Interviewer: The target is a cyclophilin TM1367-like domain-containing protein from Rhodospirillales.

Target sequence: MPKVKISVGRVALHVDLLDTPTAQAILAAVPFDSRATTWPGEVYFQAPVRAPLEGDALEVVQSGEIVFRSEGESIIIGYGPTPCSEGSEIRLAARANLWGRTSDDLTALSAVEAGDLVRVEAFDPA

Starting binder: GIPPKELLKESFKAADALKSGSEEAKQVAREMIKMAEEMLKEGPSEDDRHILEMVIFELRIRL

Backbone model:
């Protein structure tokens, strides 16, 4: 199972890639740098990836589900309720393709600030 | 008027249209920014404020 490491400011996440066209495109694009954008409950950043919206794209995610929004070409990490959420759900601004999962603790993402350095790179757990 | 969540959905379509480089797409984006700015002056809820700020940000970085 291929993995990537996403570093956002001081936070590092290990993402297990799913077998999807979006995941394949992301893996082909690593390594790359970006800069974080934030709003309540999520961190997102542009990625040098083109992938069309997939038929099973999500509007609500569970913690640990890592997605890609085709519009704006952004990787999104939701970790809590957003301005679009009702109750405790993690609701995205728009549907996005699920491409990876992490079991890492995402609560540290609340400390990420806009402009924090992002790096996404292949990860070999050997 | 238009709810902020609906304006946000329209802004993603407007952002996509900006890829063409057309003056028509740019004008639509500018009008949406102006609309979001006027809605901000109306004292929206905290959630709606974040939504309107995202509309403005996403369009400005693509103009």

Designer: All structures and outcomes here are computed, and none has been tested experimentally.

Interviewer: The first candidate is F57L, in the binder's third helix, where F57 rests against target T37. How does its affinity compare with the starting template's?

Designer: Predicted affinity is roughly unchanged, so the template stays. L57 only grazes target T37 and Y44, suggesting the aromatic ring contributes little.

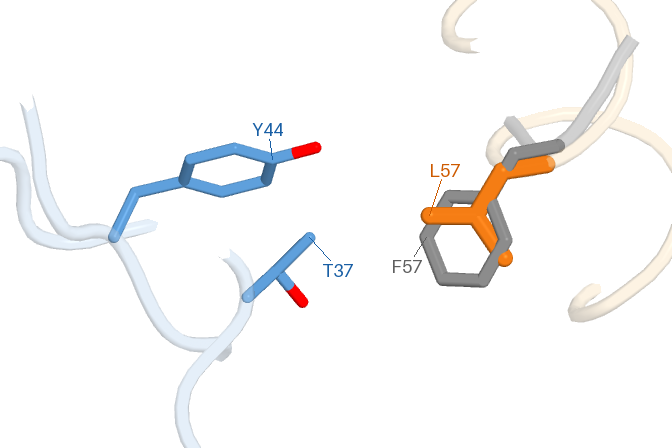
Binder mutation F57L beside target T37 and Y44, with the old side chain gray, the new one orange and target residues blue. The close-ups each come from a single predicted structure, whose polar contacts are dashed; a bond that most other predictions lack is treated as absent in the text.

Interviewer: Next come K5R, D47Y and E58T together. K5, in the first helix, touches target C84. In the third, D47 touches target P83 and E58 hydrogen-bonds to target Y44. Will this bind worse?

Designer: Yes, far worse in the prediction, with no reliable placement on the target. Threonine is probably too short to keep that hydrogen bond, but any of the three could be responsible.

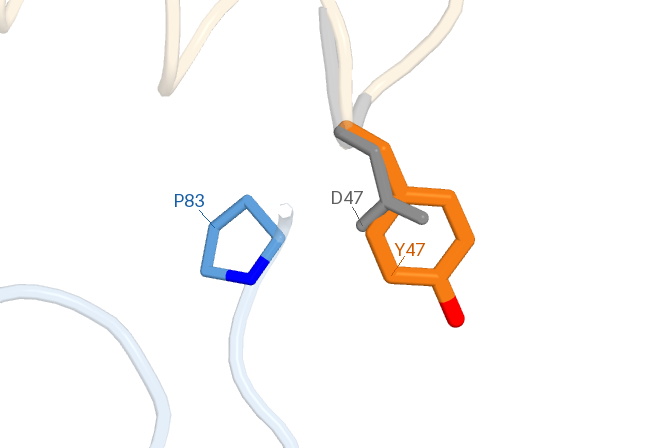
D47Y near target P83, overlaid on the template's pose.

Interviewer: Are M54Y, E58V and R62S likely to reinforce the interaction? Along the third helix, M54 lies against target W39 and Y44, E58 bonds to Y44, and R62 bonds to the backbone of target G72.

Designer: No, they likely undermine it. Y54 keeps both aromatic neighbors, reaches target A93, and hydrogen-bonds to target E42 and R69. Binder F57 and I61 also pick up target Y44 and Q46, respectively. But V58 and S62 make no lasting contact, and the lost polar anchors may outweigh those gains.

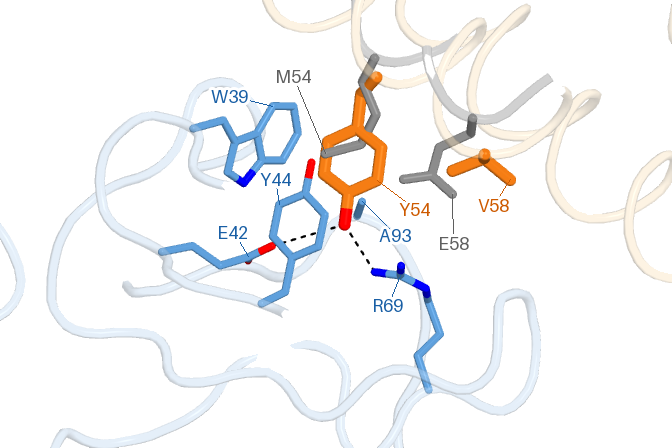
M54Y and E58V with target W39, E42, Y44, R69 and A93.

Interviewer: K5D reverses the charge of the lysine against target C84. Should I worry about binding?

Designer: Yes, it is predicted to worsen sharply, and no convincing complex forms. The C84 contact alone doesn't explain that. A negative charge may be unwelcome near this loop, which also carries the target's acidic E86.

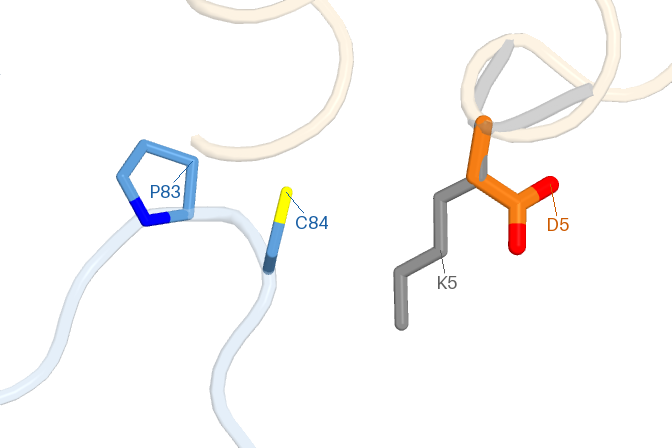
K5D near target P83 and C84, overlaid on the template's pose.

Interviewer: D47K reverses a charge the other way, at the residue touching target P83. Is it worse than the template?

Designer: No, it is predicted to be equivalent, and the template stays. K47 keeps P83 and hydrogen-bonds to the backbone of target S85, while binder K5 forms a salt bridge with target E86. Position 47 apparently accepts either charge.

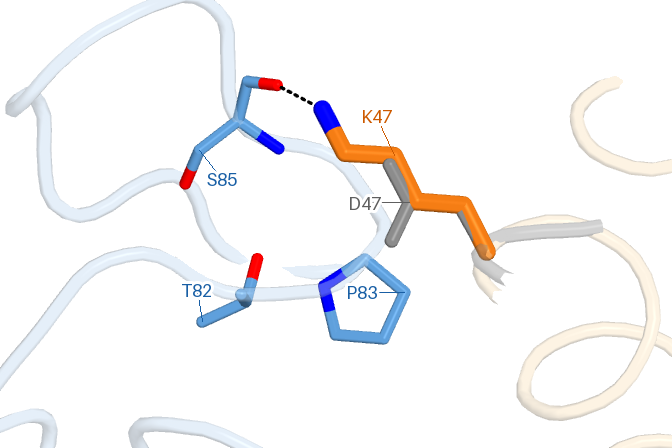
D47K with target T82, P83 and S85.

Interviewer: Imagine K5I, F12E and H50E together. K5 touches target C84; F12, in the first helix, nestles among target R69, E71, A93 and A94; and H50, in the third, lies on target P40 and P83. How would affinity compare?

Designer: It is predicted to be much lower, with no dependable binding pose. Putting acids against alanines and prolines plausibly sacrifices nonpolar packing, though the three effects can't be separated.

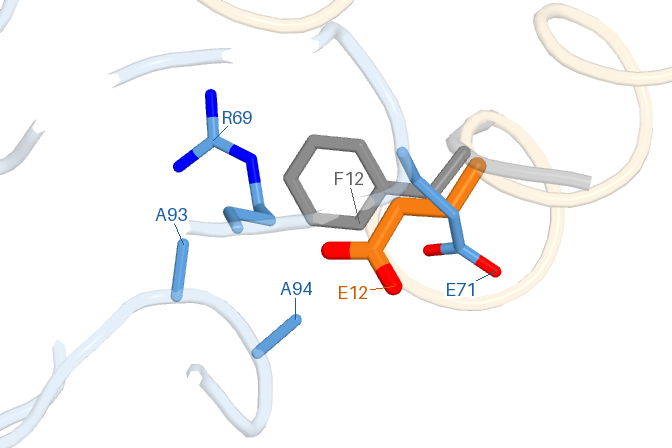
F12E near target R69, E71, A93 and A94, overlaid on the template's pose.

Interviewer: Will H50Y, I51L and E58L bind worse? H50 meets the two target prolines, neighboring I51 touches target W39 and P83, and E58 bonds to target Y44.

Designer: Yes, the prediction is far worse, and the binder finds no clear position. Leucine cannot make E58's hydrogen bond, and the other two mutations may spoil the fit around P83.

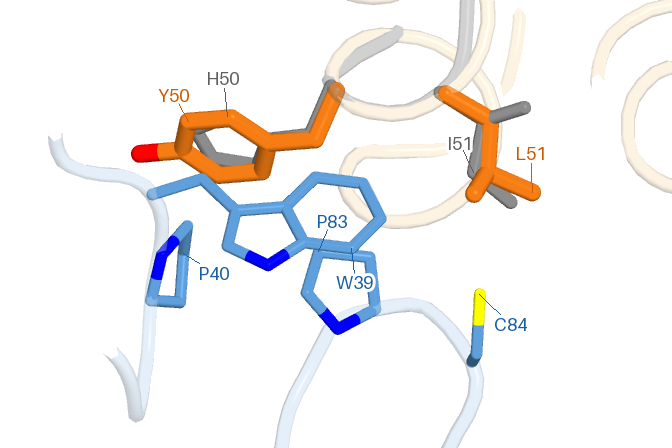
H50Y and I51L near target W39, P40, P83 and C84, overlaid on the template's pose.

Interviewer: F57V puts a small, branched residue where the ring meets target T37. Is that likely to reinforce the interaction?

Designer: Yes, it likely does, and this becomes the template. V57 hardly reaches T37, but binder E58 gains a salt bridge with target R69, and binder K19 settles against target E73. Perhaps valine, smaller than both phenylalanine and leucine, lets the helices seat better.

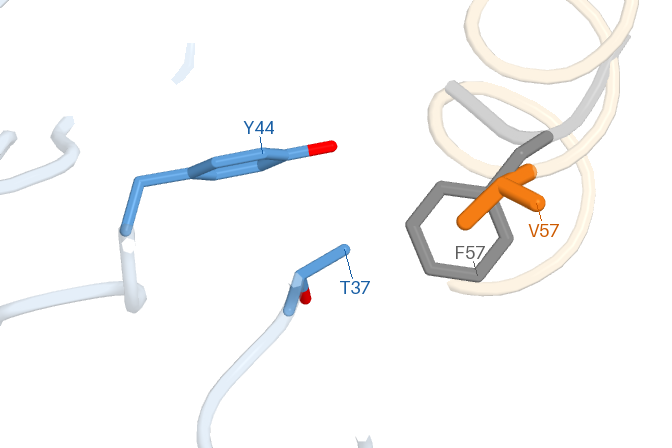
F57V with target T37 and Y44.

Interviewer: On that new template, should H50P worry me? It replaces the histidine lying on target P40 and P83.

Designer: Yes, binding is predicted to weaken. P50 keeps only P83, and binder D47 loses its own contact with that residue. Proline has less reach and lacks the backbone hydrogen-bond donor a helix uses, so it may also distort this stretch.

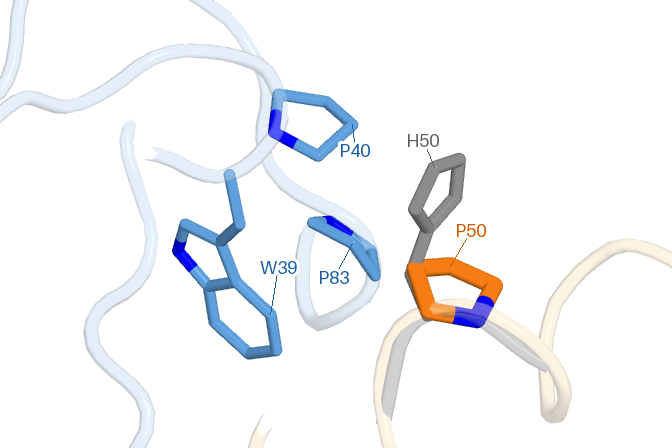
H50P with target W39, P40 and P83.

Interviewer: F12H swaps in another ring among target R69, E71, A93 and A94. Is it worse than the template?

Designer: Yes, it is predicted to be much worse, with no trustworthy pose. Histidine is smaller and more polar, so the two alanines and the hydrocarbon stem of R69 probably need phenylalanine's broad, nonpolar face.

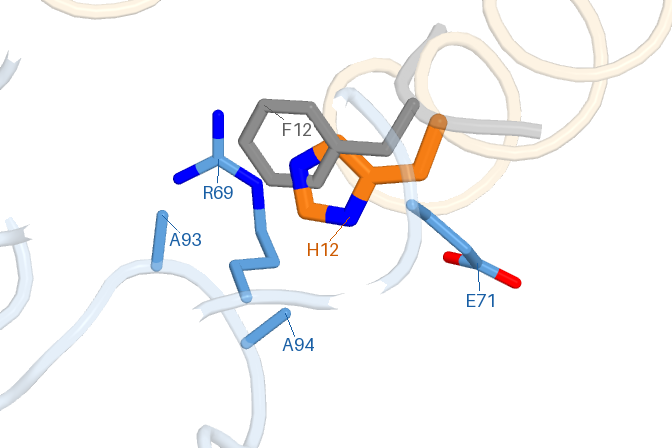
F12H near target R69, E71, A93 and A94, overlaid on the template's pose.

Interviewer: Take L8F, K13F and D47V. In the first helix, L8 sits against target W39 and A93, and K13 brushes target E71. D47 touches target P83. How does affinity compare?

Designer: Computed affinity is far lower, and the binder's placement is uncertain. F8 might crowd W39, but the other two mutations also trade charges for greasy groups, so the cause stays open.

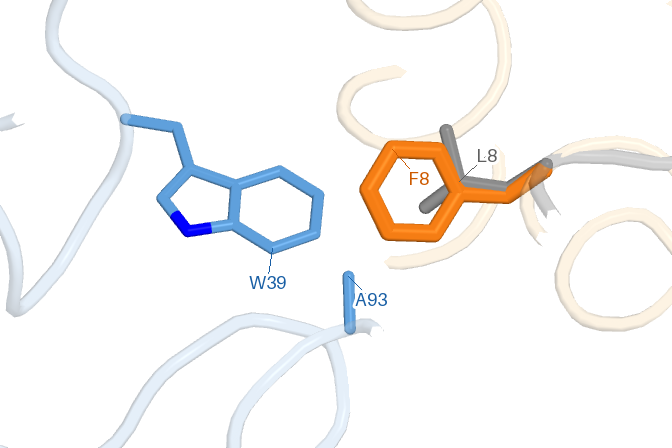
L8F near target W39 and A93, overlaid on the template's pose.

Interviewer: Will F12I, H50K and E58L bind worse? F12 occupies the patch by target A93 and A94, H50 covers target P40 and P83, and E58 pairs with target R69.

Designer: Yes, much worse by prediction, without a credible complex. Two packing rings and a salt bridge disappear at once, and any of those losses could matter.

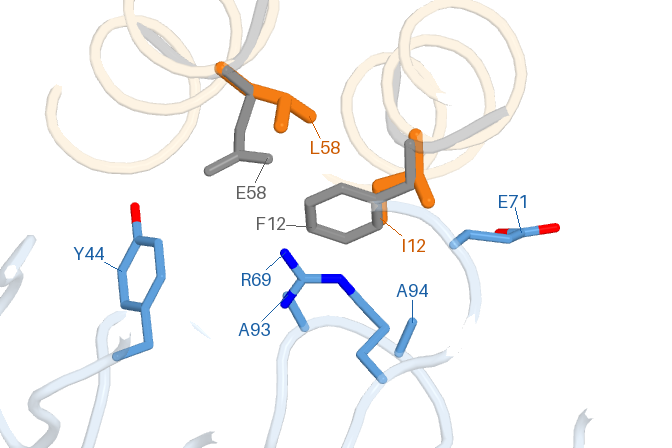
F12I and E58L near target Y44, R69, E71, A93 and A94, overlaid on the template's pose.

Interviewer: Are K9R, D47S and R62L likely to reinforce things? K9, in the first helix, skims target E59, E71 and A93. D47 touches target P83, and R62 rests on target Q46 while bonding to the G72 backbone.

Designer: No, they likely weaken the interaction. R9 gains a salt bridge with E59 and a hydrogen bond to the A93 backbone, and S47 keeps P83. However, L62 has no stable partner, binder F12 loses target A94, and binder K19 no longer lies against target E73. Losing the R62 anchor is a plausible cause, though it isn't isolated here.

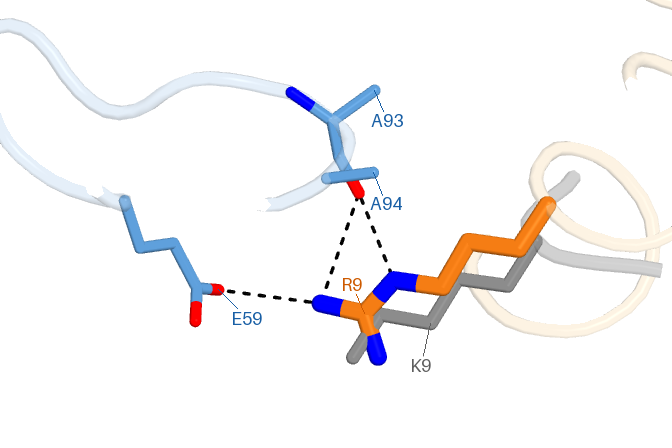
K9R with target E59, A93 and A94.

Interviewer: What about K13S, D16M and D47I? K13 brushes target E71, D16 in the same helix sits near the like-charged target E73, and D47 touches target P83. Should I worry?

Designer: Yes, predicted binding falls steeply, and no reliable pose emerges. Removing a repulsion at position 16 might be expected to help, so the old contacts don't explain this well. Another nonpolar residue at 47 is one suspect.

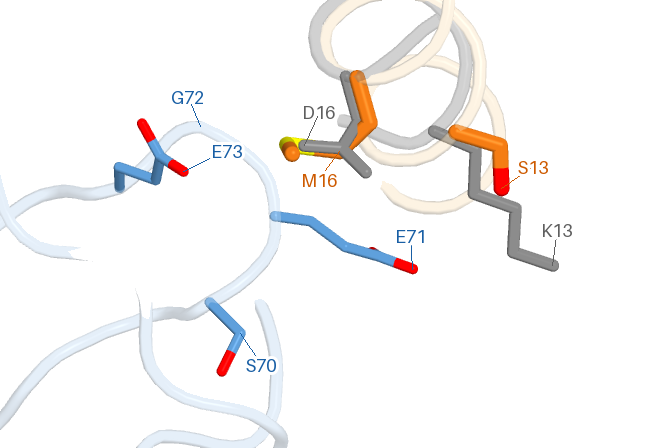
D16M and K13S near target S70, E71, G72 and E73, overlaid on the template's pose.

Interviewer: Is D47L alone, at that contact with target P83, worse than the template?

Designer: Yes, it is predicted to be far worse. L47 still touches P83, but binder L8 loses target W39 and A93, binder I51 loses W39, and binder R62 ends up near the like-charged target R69. Leucine seems to shift the whole binder. Since lysine is tolerated, this position probably prefers a polar tip.

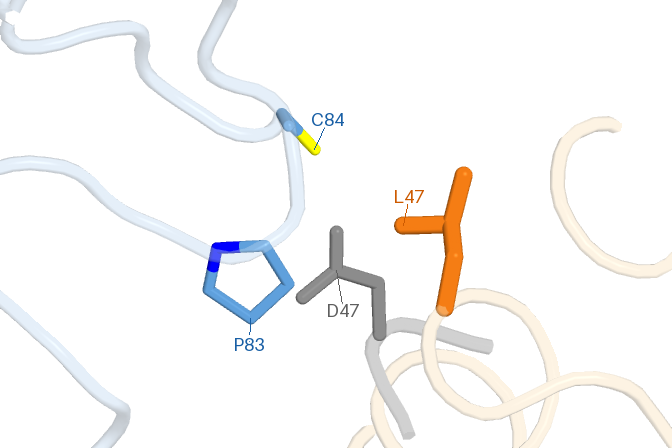
D47L with target P83 and C84.

Interviewer: R62K keeps the charge of the arginine that meets target Q46 and bonds to the G72 backbone. How does affinity compare?

Designer: Predicted affinity is lower. K62 scarcely reaches either residue, and binder K19 stops lying against target E73. Arginine's length and flat, hydrogen-bonding head appear to matter beyond its charge, which fits the lost contacts with serine and leucine.

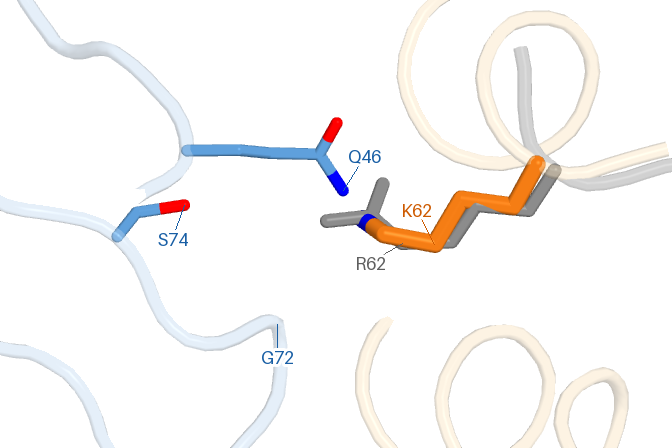
R62K with target Q46, G72 and S74.

Interviewer: K5S, L8I and K19R all fall in the first helix. K5 touches target C84, L8 touches target W39 and A93, and K19 forms a salt bridge with target E73, close to the positive target R50. Will this bind worse?

Designer: No, it is predicted to bind better, and all three carry into the template. S5 makes no persistent contact, and I8 keeps both neighbors. R19 retains the salt bridge and adds packing against R50, despite their shared charge. That may help, but no single mutation can take the credit. The lysine at 5 seems dispensable, which points to the added acid as the trouble with K5D.

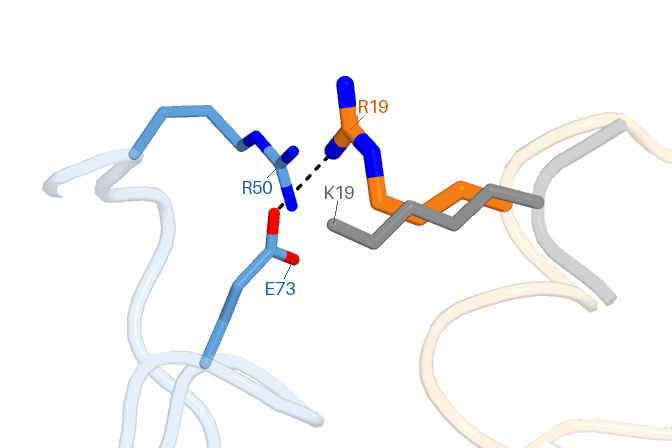
K19R with target R50 and E73.

Interviewer: Are R19F, V57T and R62W likely to reinforce the interaction? R19 lies against target R50 and pairs with E73, V57 grazes target T37, and R62 holds target Q46 and G72.

Designer: No, they likely undermine it badly, leaving no well-defined pose. Both arginines' polar contacts with the G72 and E73 region are given up, which may explain it, though T57 could contribute.

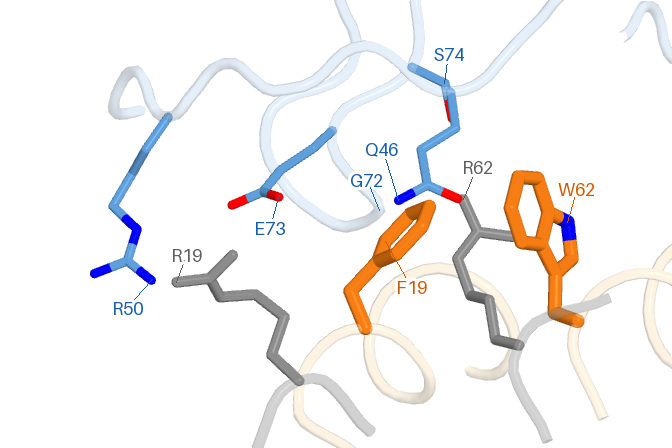
R19F and R62W with target Q46, R50, G72, E73 and S74.

Interviewer: R19Y alone replaces the arginine that touches target R50 and bridges to E73. Should I worry?

Designer: No, predicted binding is about the same, so the template keeps R19. Y19 lies against target G72 and E73 and hydrogen-bonds to target Q46 and the G72 backbone. These contacts seem to make up for the salt bridge.

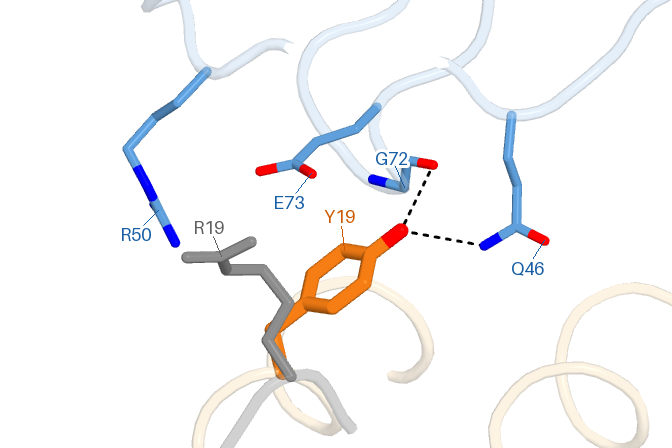
R19Y with target Q46, R50, G72 and E73.

Interviewer: Which design is best overall?

Designer: The one carrying K5S, L8I, K19R and F57V. It is predicted to bind far better than the starting binder, with a confidently modelled interface.

Final binder: GIPPSELIKESFKAADALRSGSEEAKQVAREMIKMAEEMLKEGPSEDDRHILEMVIVELRIRL

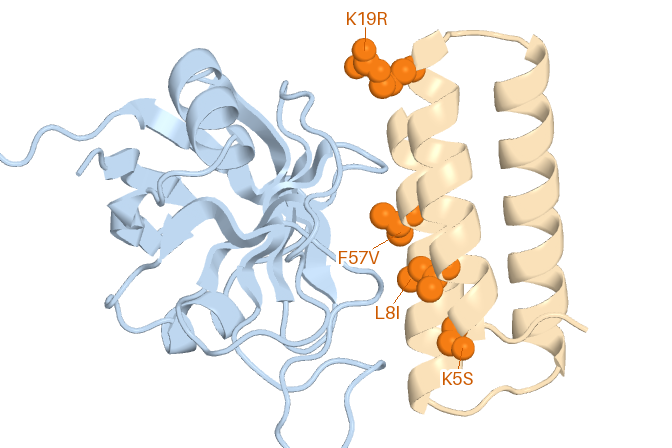
The final complex, with the target pale blue, the binder pale orange and side chains that differ from the start as orange spheres.

Interviewer: What does this target want from a binder?

Designer: The predictions favor a nonpolar center with polar anchors around it. Binder I8, I51 and M54 gather around target W39, F12 covers target R69, A93 and A94, and H50 spans target P40 and P83. Keep phenylalanine at 12 and histidine at 50. The case for medium-sized nonpolar residues at 8, 51 and 54 rests on contacts and combined mutations.

For anchors, they favor arginine at 62, bonding to the target's G72 backbone, and glutamate at 58, reaching target Y44 and R69, although E58 is never changed alone. Position 19 suits a large side chain that can make polar contacts near target E73, such as arginine or tyrosine. Position 57 does best with a small valine, and 47 with a polar residue of either charge.

They argue against aspartate at 5, histidine at 12, greasy residues at 47, proline at 50, and even lysine at 62.